Side-chain changes in a nanobody designed against FeoA

A phenylalanine on a loop, beside a stretch of strands and a helix, is the most distinctive residue of the site considered here. The target is the iron transporter FeoA from Bacillota, and the binder is a nanobody of 122 residues, numbered sequentially rather than by an antibody convention. Every structure is computed, and every statement about binding is a prediction from a modelled interface rather than a measurement.

Target sequence: MTLSTLKKGESALILDFKDLSDSFSRRLYDVGISIGSEVTMLNILNFGQLFYISIDDVDFCIRKQDAKRITVEKI

Starting nanobody: QVQLVESGGGSVQAGGSLRLSCAASGSFSRILTMGWYRQAPGKQRELVAAINDLGQIKYADFVKGRFTISRDNAKNTVYLQMNSLKPEDTAVYYCKADVLNSDDEYSYNTYWGQGTQVTVSS

Folding the sequences together gives this model.
């Protein structure tokens, strides 16, 4: 499944990244996010176009198109 | 900081109309969602209508086509046109905005207005 299908309040492990933009890849690097990180969906904003997530106790927004490029396994 | 200022509330007779406005000001990167919530005495605050920066709209079921939300991006203002008002619509109406705080897309904040009273008499 992708991160974009995770529901509010659910957690998952990051398994893989596909076709990430350079700017998004830099954001992940800057916050220390990698394969094996645990992600939690905190809120779904902007009618599903923006996700507010927590990864390793770091909260940030991610666009729907970027969340579709992150493979996860629901915990 | 972002400030939301509501206007347009007041008293009308049943069947009447009111137009609410909410202007956002301050320092922000982008306003994502703006919307209206209401709270009657003894009740929880509930969604009335919301509109995002892409023009997508959501209405509460009780609106039933009586209210119309719109947004003027140039003025950072959201409007609620309320028609066919009923005594049940009597409440304090609050403006809400979800805002990205800077050029980075790391964080957002939610801001509320102070509220404007709407009173509908039978």
């Amino acid at each position: 499944m992708t991160l974009s299908t995770l529901k509010k309040g659910e957690s998952a492990l990051i398994l893989d990244f596909k076709d990430l933009s350079d700017s998004f890849s830099r954001r992940l690097y800057d916050v220390g996010i990698s394969i094996g990180s645990e992600v939690t969906m905190l809120n779904i904003l902007n009618f599903g176009q923006l996700f507010y997530i927590s990864i390793d106790d770091v909260d940030f927004c991610i666009r729907k198109q970027d969340a579709k490029r992150i493979t996860v396994e629901k915990i | 900081q972002v400030q939301l200022v509501e206007s347009g509330g007041g008293s009308v007779q049943a069947g009447g109309s009111l137009r609410l406005s909410c202007a956002a000001s301050g320092s922000f990167s982008r306003i994502l969602t703006m919307g209206w919530y209401r709270q009657a005495p003894g009740k929880q605050r509930e969604l009335v209508a919301a509109i995002n920066d892409l023009g997508q709209i959501k209405y509460a079921d009780f609106v039933k086509g009586r209210f119309t939300i719109s947004r003027d991006n140039a003025k950072n203002t959201v409007y609620l046109q309320m028609n066919s008002l009923k005594p049940e619509d009597t409440a304090v109406y609050y403006c809400k905005a979800d805002v990205l705080n800077s050029d980075d897309e790391y964080s957002y904040n939610t801001y509320w207005g102070q509220g404007t009273q709407v009173t509908v008499s039978s």

Each candidate derives from the best design so far, called the template, and is compared with it. The first template is the starting nanobody, which has no reliable placement on FeoA.

(1) With Y108H in CDR3, predicted affinity for the target decreases. Histidine offers a smaller, more polar ring than tyrosine, but neither design docks convincingly, so no contact explains the loss.

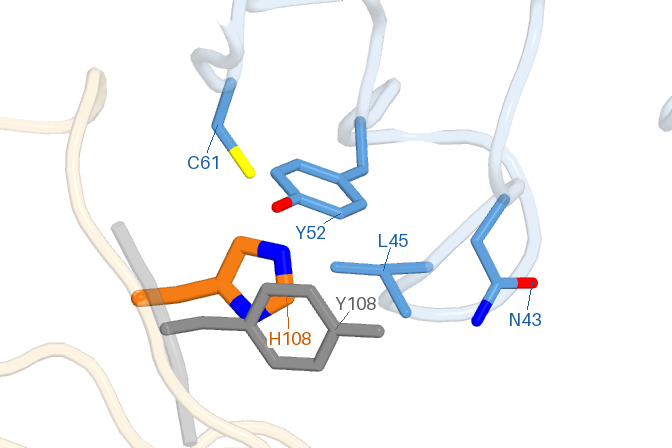
Y108H near target N43, L45, Y52 and C61, with the old side chain in gray, the new one in orange and target residues in blue. Only one of the repeated predictions is pictured each time, with dashes for its possible hydrogen bonds; some don't hold up in repeat predictions, and the text doesn't count them.

(2) The I57Q variant, altered in CDR2, is about equal to the template in predicted binding. Exchanging a branched hydrocarbon for an amide leaves the placement unresolved, and the template keeps its isoleucine.

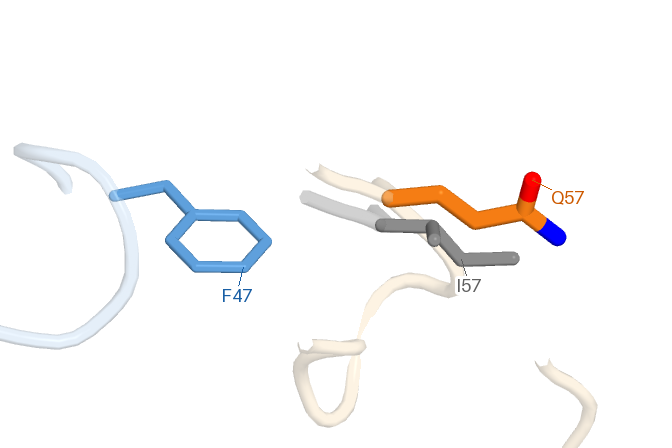
I57Q near target F47.

(3) For S29F/Q56E, predicted binding improves. A credible complex now emerges, in which E56 of CDR2 rests against target F47, the loop phenylalanine, while F29 of CDR1 makes no lasting contact. Neither mutation can be credited alone, and both enter the template.

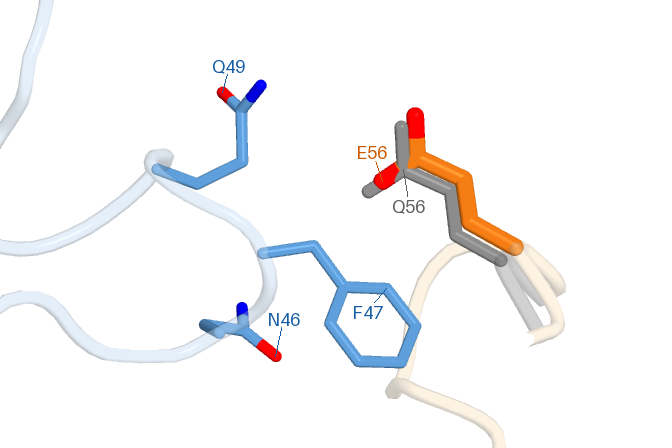
Q56E beside target N46, F47 and Q49.

(4) With E56P/K58W, the computed strength of binding shrinks sharply. Both original CDR2 side chains lie against target F47, whereas the candidate has no dependable placement. Proline may distort the backbone, or tryptophan may crowd the target's ring, and the pair is discarded.

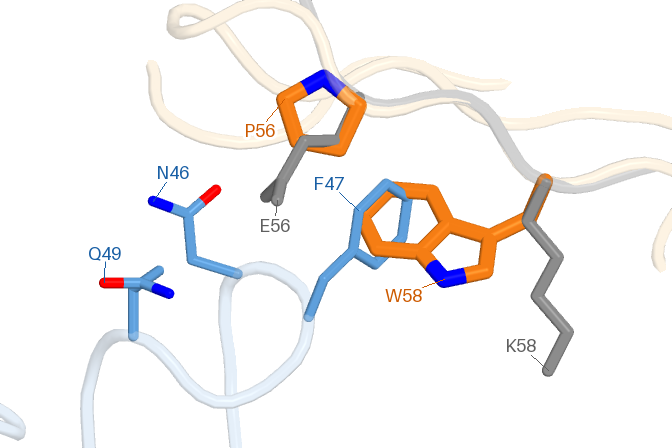
E56P/K58W laid onto the earlier design's pose, with target N46, F47 and Q49.

(5) The nanobody with K58R is predicted to be comparable to the template. Arginine, long and cationic like lysine, preserves the contact with target F47. A salt bridge between binder E105 and target R63 disappears at no evident net cost, and the template stays unchanged.

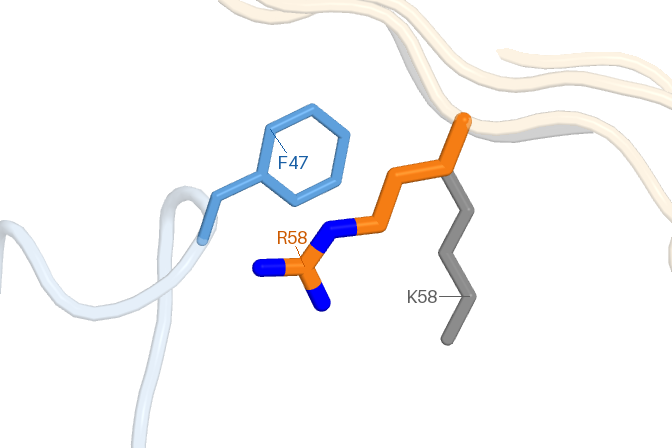
K58R beside target F47.

(6) With L100K, predicted affinity decreases greatly. L100 in CDR3 only grazes target L50 and C61, yet with lysine there the nanobody no longer docks reliably. A charge is probably costly beside these nonpolar strand residues, and leucine is retained.

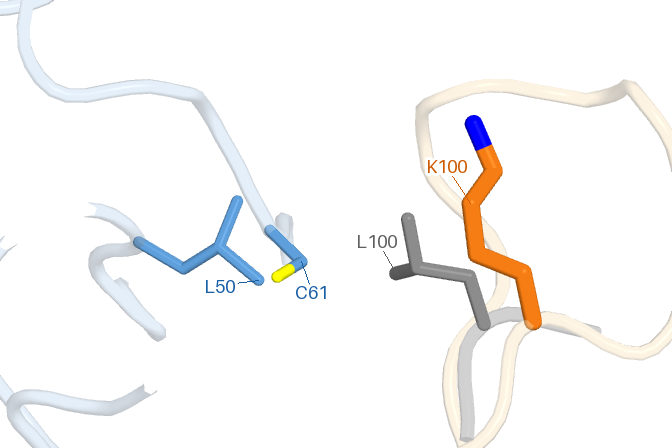
L100K near target L50 and C61.

(7) The D98L variant is a stronger predicted binder than the template, and replaces it. The CDR3 aspartate scarcely reaches target L45, whereas leucine lies against target N46. Elsewhere, binder L32 meets target L50, binder N52 hydrogen-bonds to the backbone of target N46, and binder D104 forms a salt bridge with target R27. Binder T33 loses its contact with target F47, and binder Y108 its hydrogen bond to target N43. Removing a charge near a hydrophobic surface plausibly lets the whole interface settle differently.

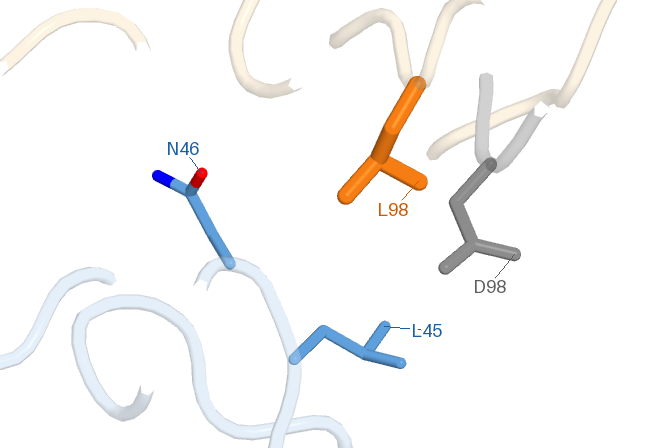
D98L beside target L45 and N46.

(8) For I57V, predicted binding deteriorates. Both side chains merely brush target F47, but with valine, binder L32 leaves target L50, and binder N52 loses its packing and hydrogen bond at target N46. Isoleucine, which is kept, may help position the neighbouring loops.

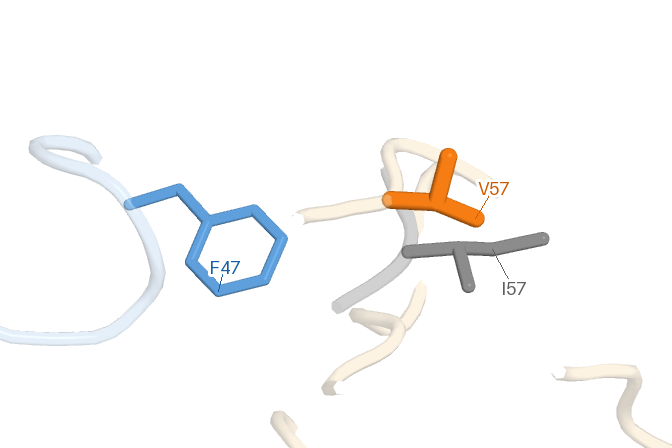
I57V near target F47.

(9) With R30E, the modelled strength of binding grows. The CDR1 arginine has no stable partner, while glutamate forms a salt bridge with target R63, so the reversal probably turns an unhelpful charge into an attraction. Binder T33 regains target F47, although hydrogen bonds from binder N52 to target N46 and from binder Y106 to target S23 are lost. The mutation is carried forward.

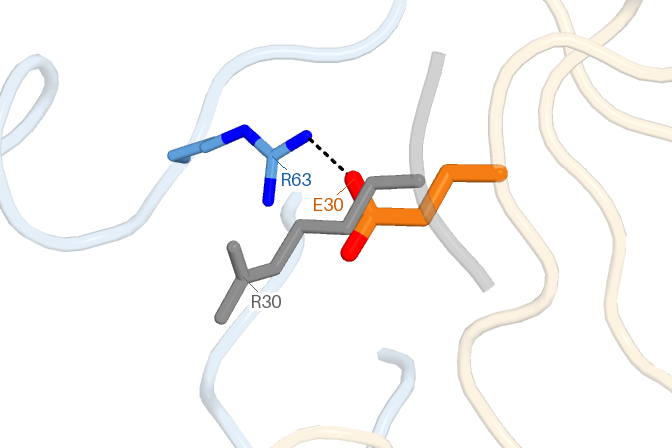
R30E beside target R63.

(10) The nanobody with L100E is predicted to bind far more weakly than the template. Leucine by now sits against target L50, and glutamate trades that contact for a salt bridge with target R63. Binder Y108 gains target L50, but binder L32, T33 and L98 lose their packing against target L50, F47 and L45, respectively. Since both charges fare badly here, the position appears to need a nonpolar side chain, and leucine stays.

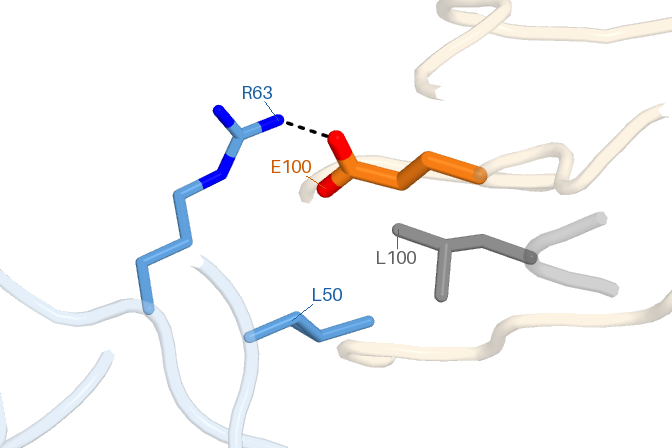
L100E with target L50 and R63.

(11) With Y108D, computed affinity decreases steeply. The tyrosine covers target L45, Y52 and C61 on the strands, and with aspartate no convincing complex remains. A short, charged side chain is presumably a poor cover for this largely hydrophobic surface. Histidine's earlier decline fits the same preference for a large, less polar ring, and tyrosine is kept.

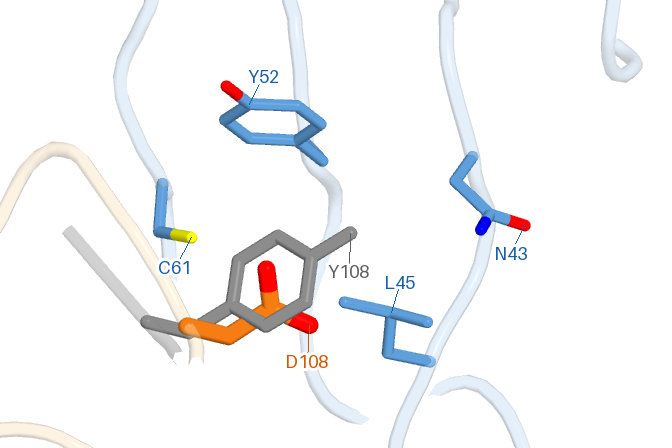
Y108D near target N43, L45, Y52 and C61.

(12) The E56R/Y106R variant is a weaker predicted binder than the template. Binder R56 keeps the contact with target F47 and adds a hydrogen bond to its backbone. In CDR3, however, Y106 lies against target R27 and F60 and shares a main-chain hydrogen bond with target C61, whereas arginine only skims target R27 and C61. Binder L32 also leaves target L50. Replacing a ring with a positive charge beside target R27 is a plausible cause, though the mutations are not separated, and neither is kept.

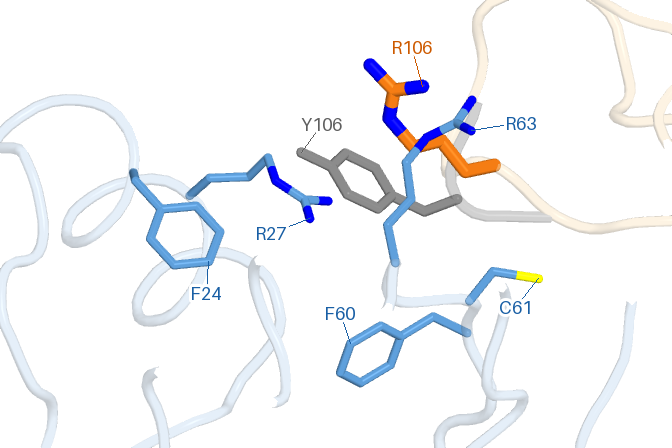
Y106R among target F24, R27, F60, C61 and R63.

(13) For D104N/T110I, predicted binding improves, and both CDR3 mutations join the template. Binder D104 by now has only a glancing contact with target R27, and asparagine has no persistent partner, nor does either residue at position 110. The one gain is that binder Y106 reaches target V31. The loop may adjust its shape, but direct contacts do not explain the result.

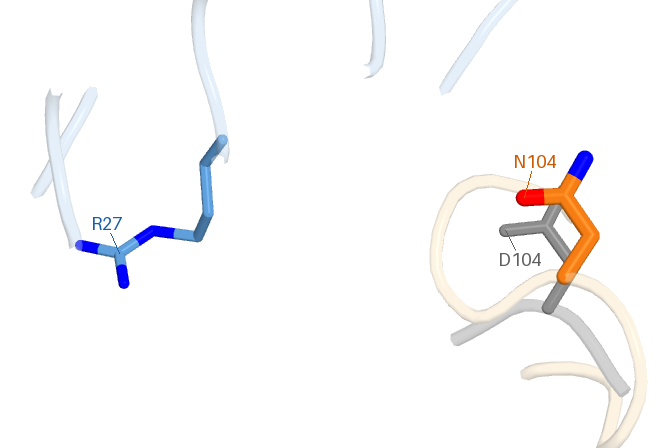
D104N near target R27.

(14) With T33Q/Y106P, the expected strength of binding shrinks markedly. In CDR1, glutamine preserves threonine's hydrogen bond to target N46 and its contact with target F47, while binder L32 parts from target N46. Proline touches only target F60, giving up the tyrosine's packing against target R27, D30 and V31 and its hydrogen bond to target D30. The main-chain bond to target C61 also goes, consistent with proline's constrained backbone and missing amide hydrogen. The contacts point to position 106 as the likely cause, and the template is unchanged.

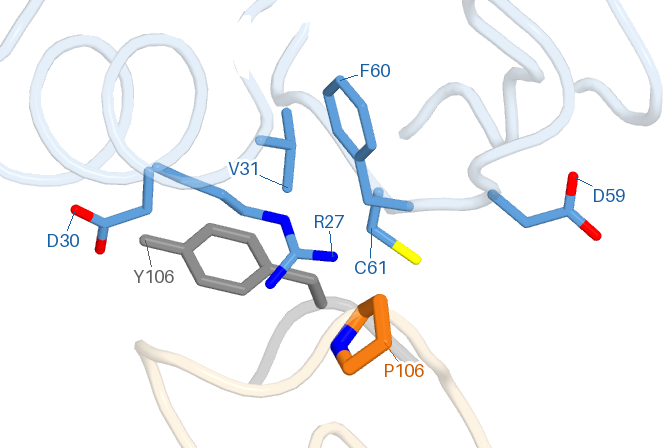
Y106P among target R27, D30, V31, F60 and C61.

(15) The nanobody with T33Q/K58R is predicted to bind more strongly than the template. Binder Q33 keeps both of threonine's interactions and now also packs against target N46, which binder L32 again leaves. Binder R58 stays on target F47, as lysine does. The longer polar side chain at 33 may suit the target's loop, since K58R alone is neutral, but that comparison comes from an earlier template. The result also strengthens the case against proline in the previous candidate. Both mutations are adopted.

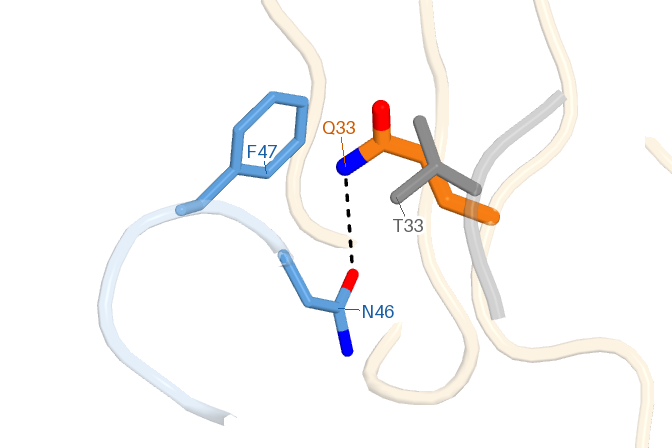
T33Q beside target N46 and F47.

(16) With L54Y, predicted affinity is maintained. Leucine and tyrosine at this CDR2 position both rest against target Q49, and the larger ring finds no further partner. The template keeps leucine.

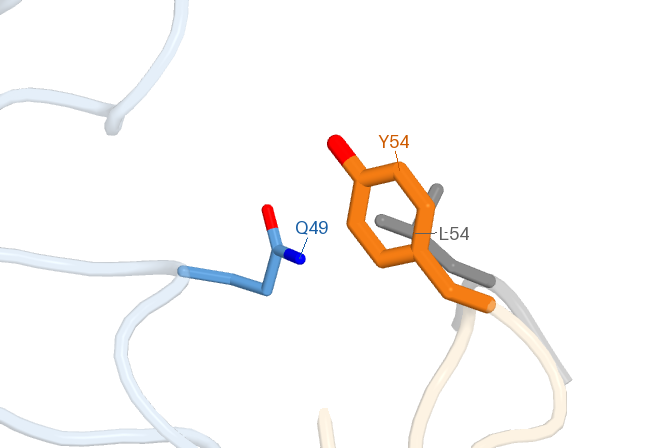
L54Y beside target Q49.

The best design is candidate 15, which carries S29F/R30E/T33Q/Q56E/K58R/D98L/D104N/T110I. It is predicted to bind far better than the starting nanobody, and its interface is modelled with confidence.

Final nanobody: QVQLVESGGGSVQAGGSLRLSCAASGSFFEILQMGWYRQAPGKQRELVAAINDLGEIRYADFVKGRFTISRDNAKNTVYLQMNSLKPEDTAVYYCKALVLNSDNEYSYNIYWGQGTQVTVSS

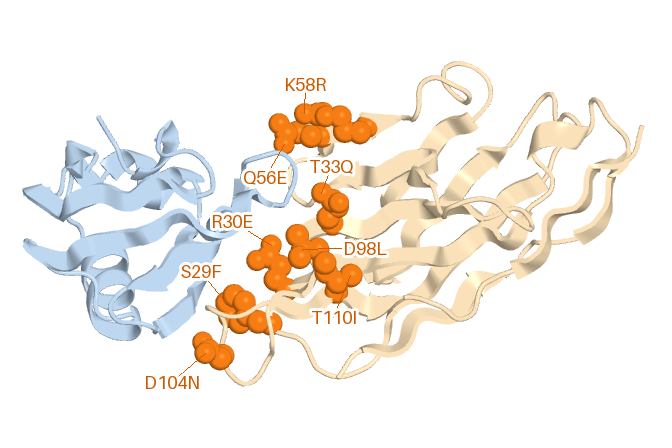
The final complex, with FeoA in pale blue, the nanobody in pale orange and side chains that differ from the start as orange spheres.

The predictions favour a binder that engages loop, strands and helix together. At the loop, binder Q33, A50, N52, E56 and R58 surround target F47, with long side chains at 56 and 58 lying against it, while polar Q33 and D53 of the binder hydrogen-bond to target N46. On the strands, hydrophobic cover is favoured: binder L32 on target L50, binder L98 on target L45, and binder Y108 across target L45, Y52 and C61. At the helix, tyrosine at binder position 106 contacts target R27, D30 and V31 while its backbone pairs with target C61. An acid at binder position 30 complements target R63.

The predictions argue against charges at binder positions 100 and 108, aspartate at 98 and shortening isoleucine 57 to valine. Less certainly, because the mutations come in pairs, they disfavour replacing the binder's Y106 or introducing proline at 56 with tryptophan at 58. A new salt bridge or hydrogen bond appears worthwhile only where the hydrophobic packing survives.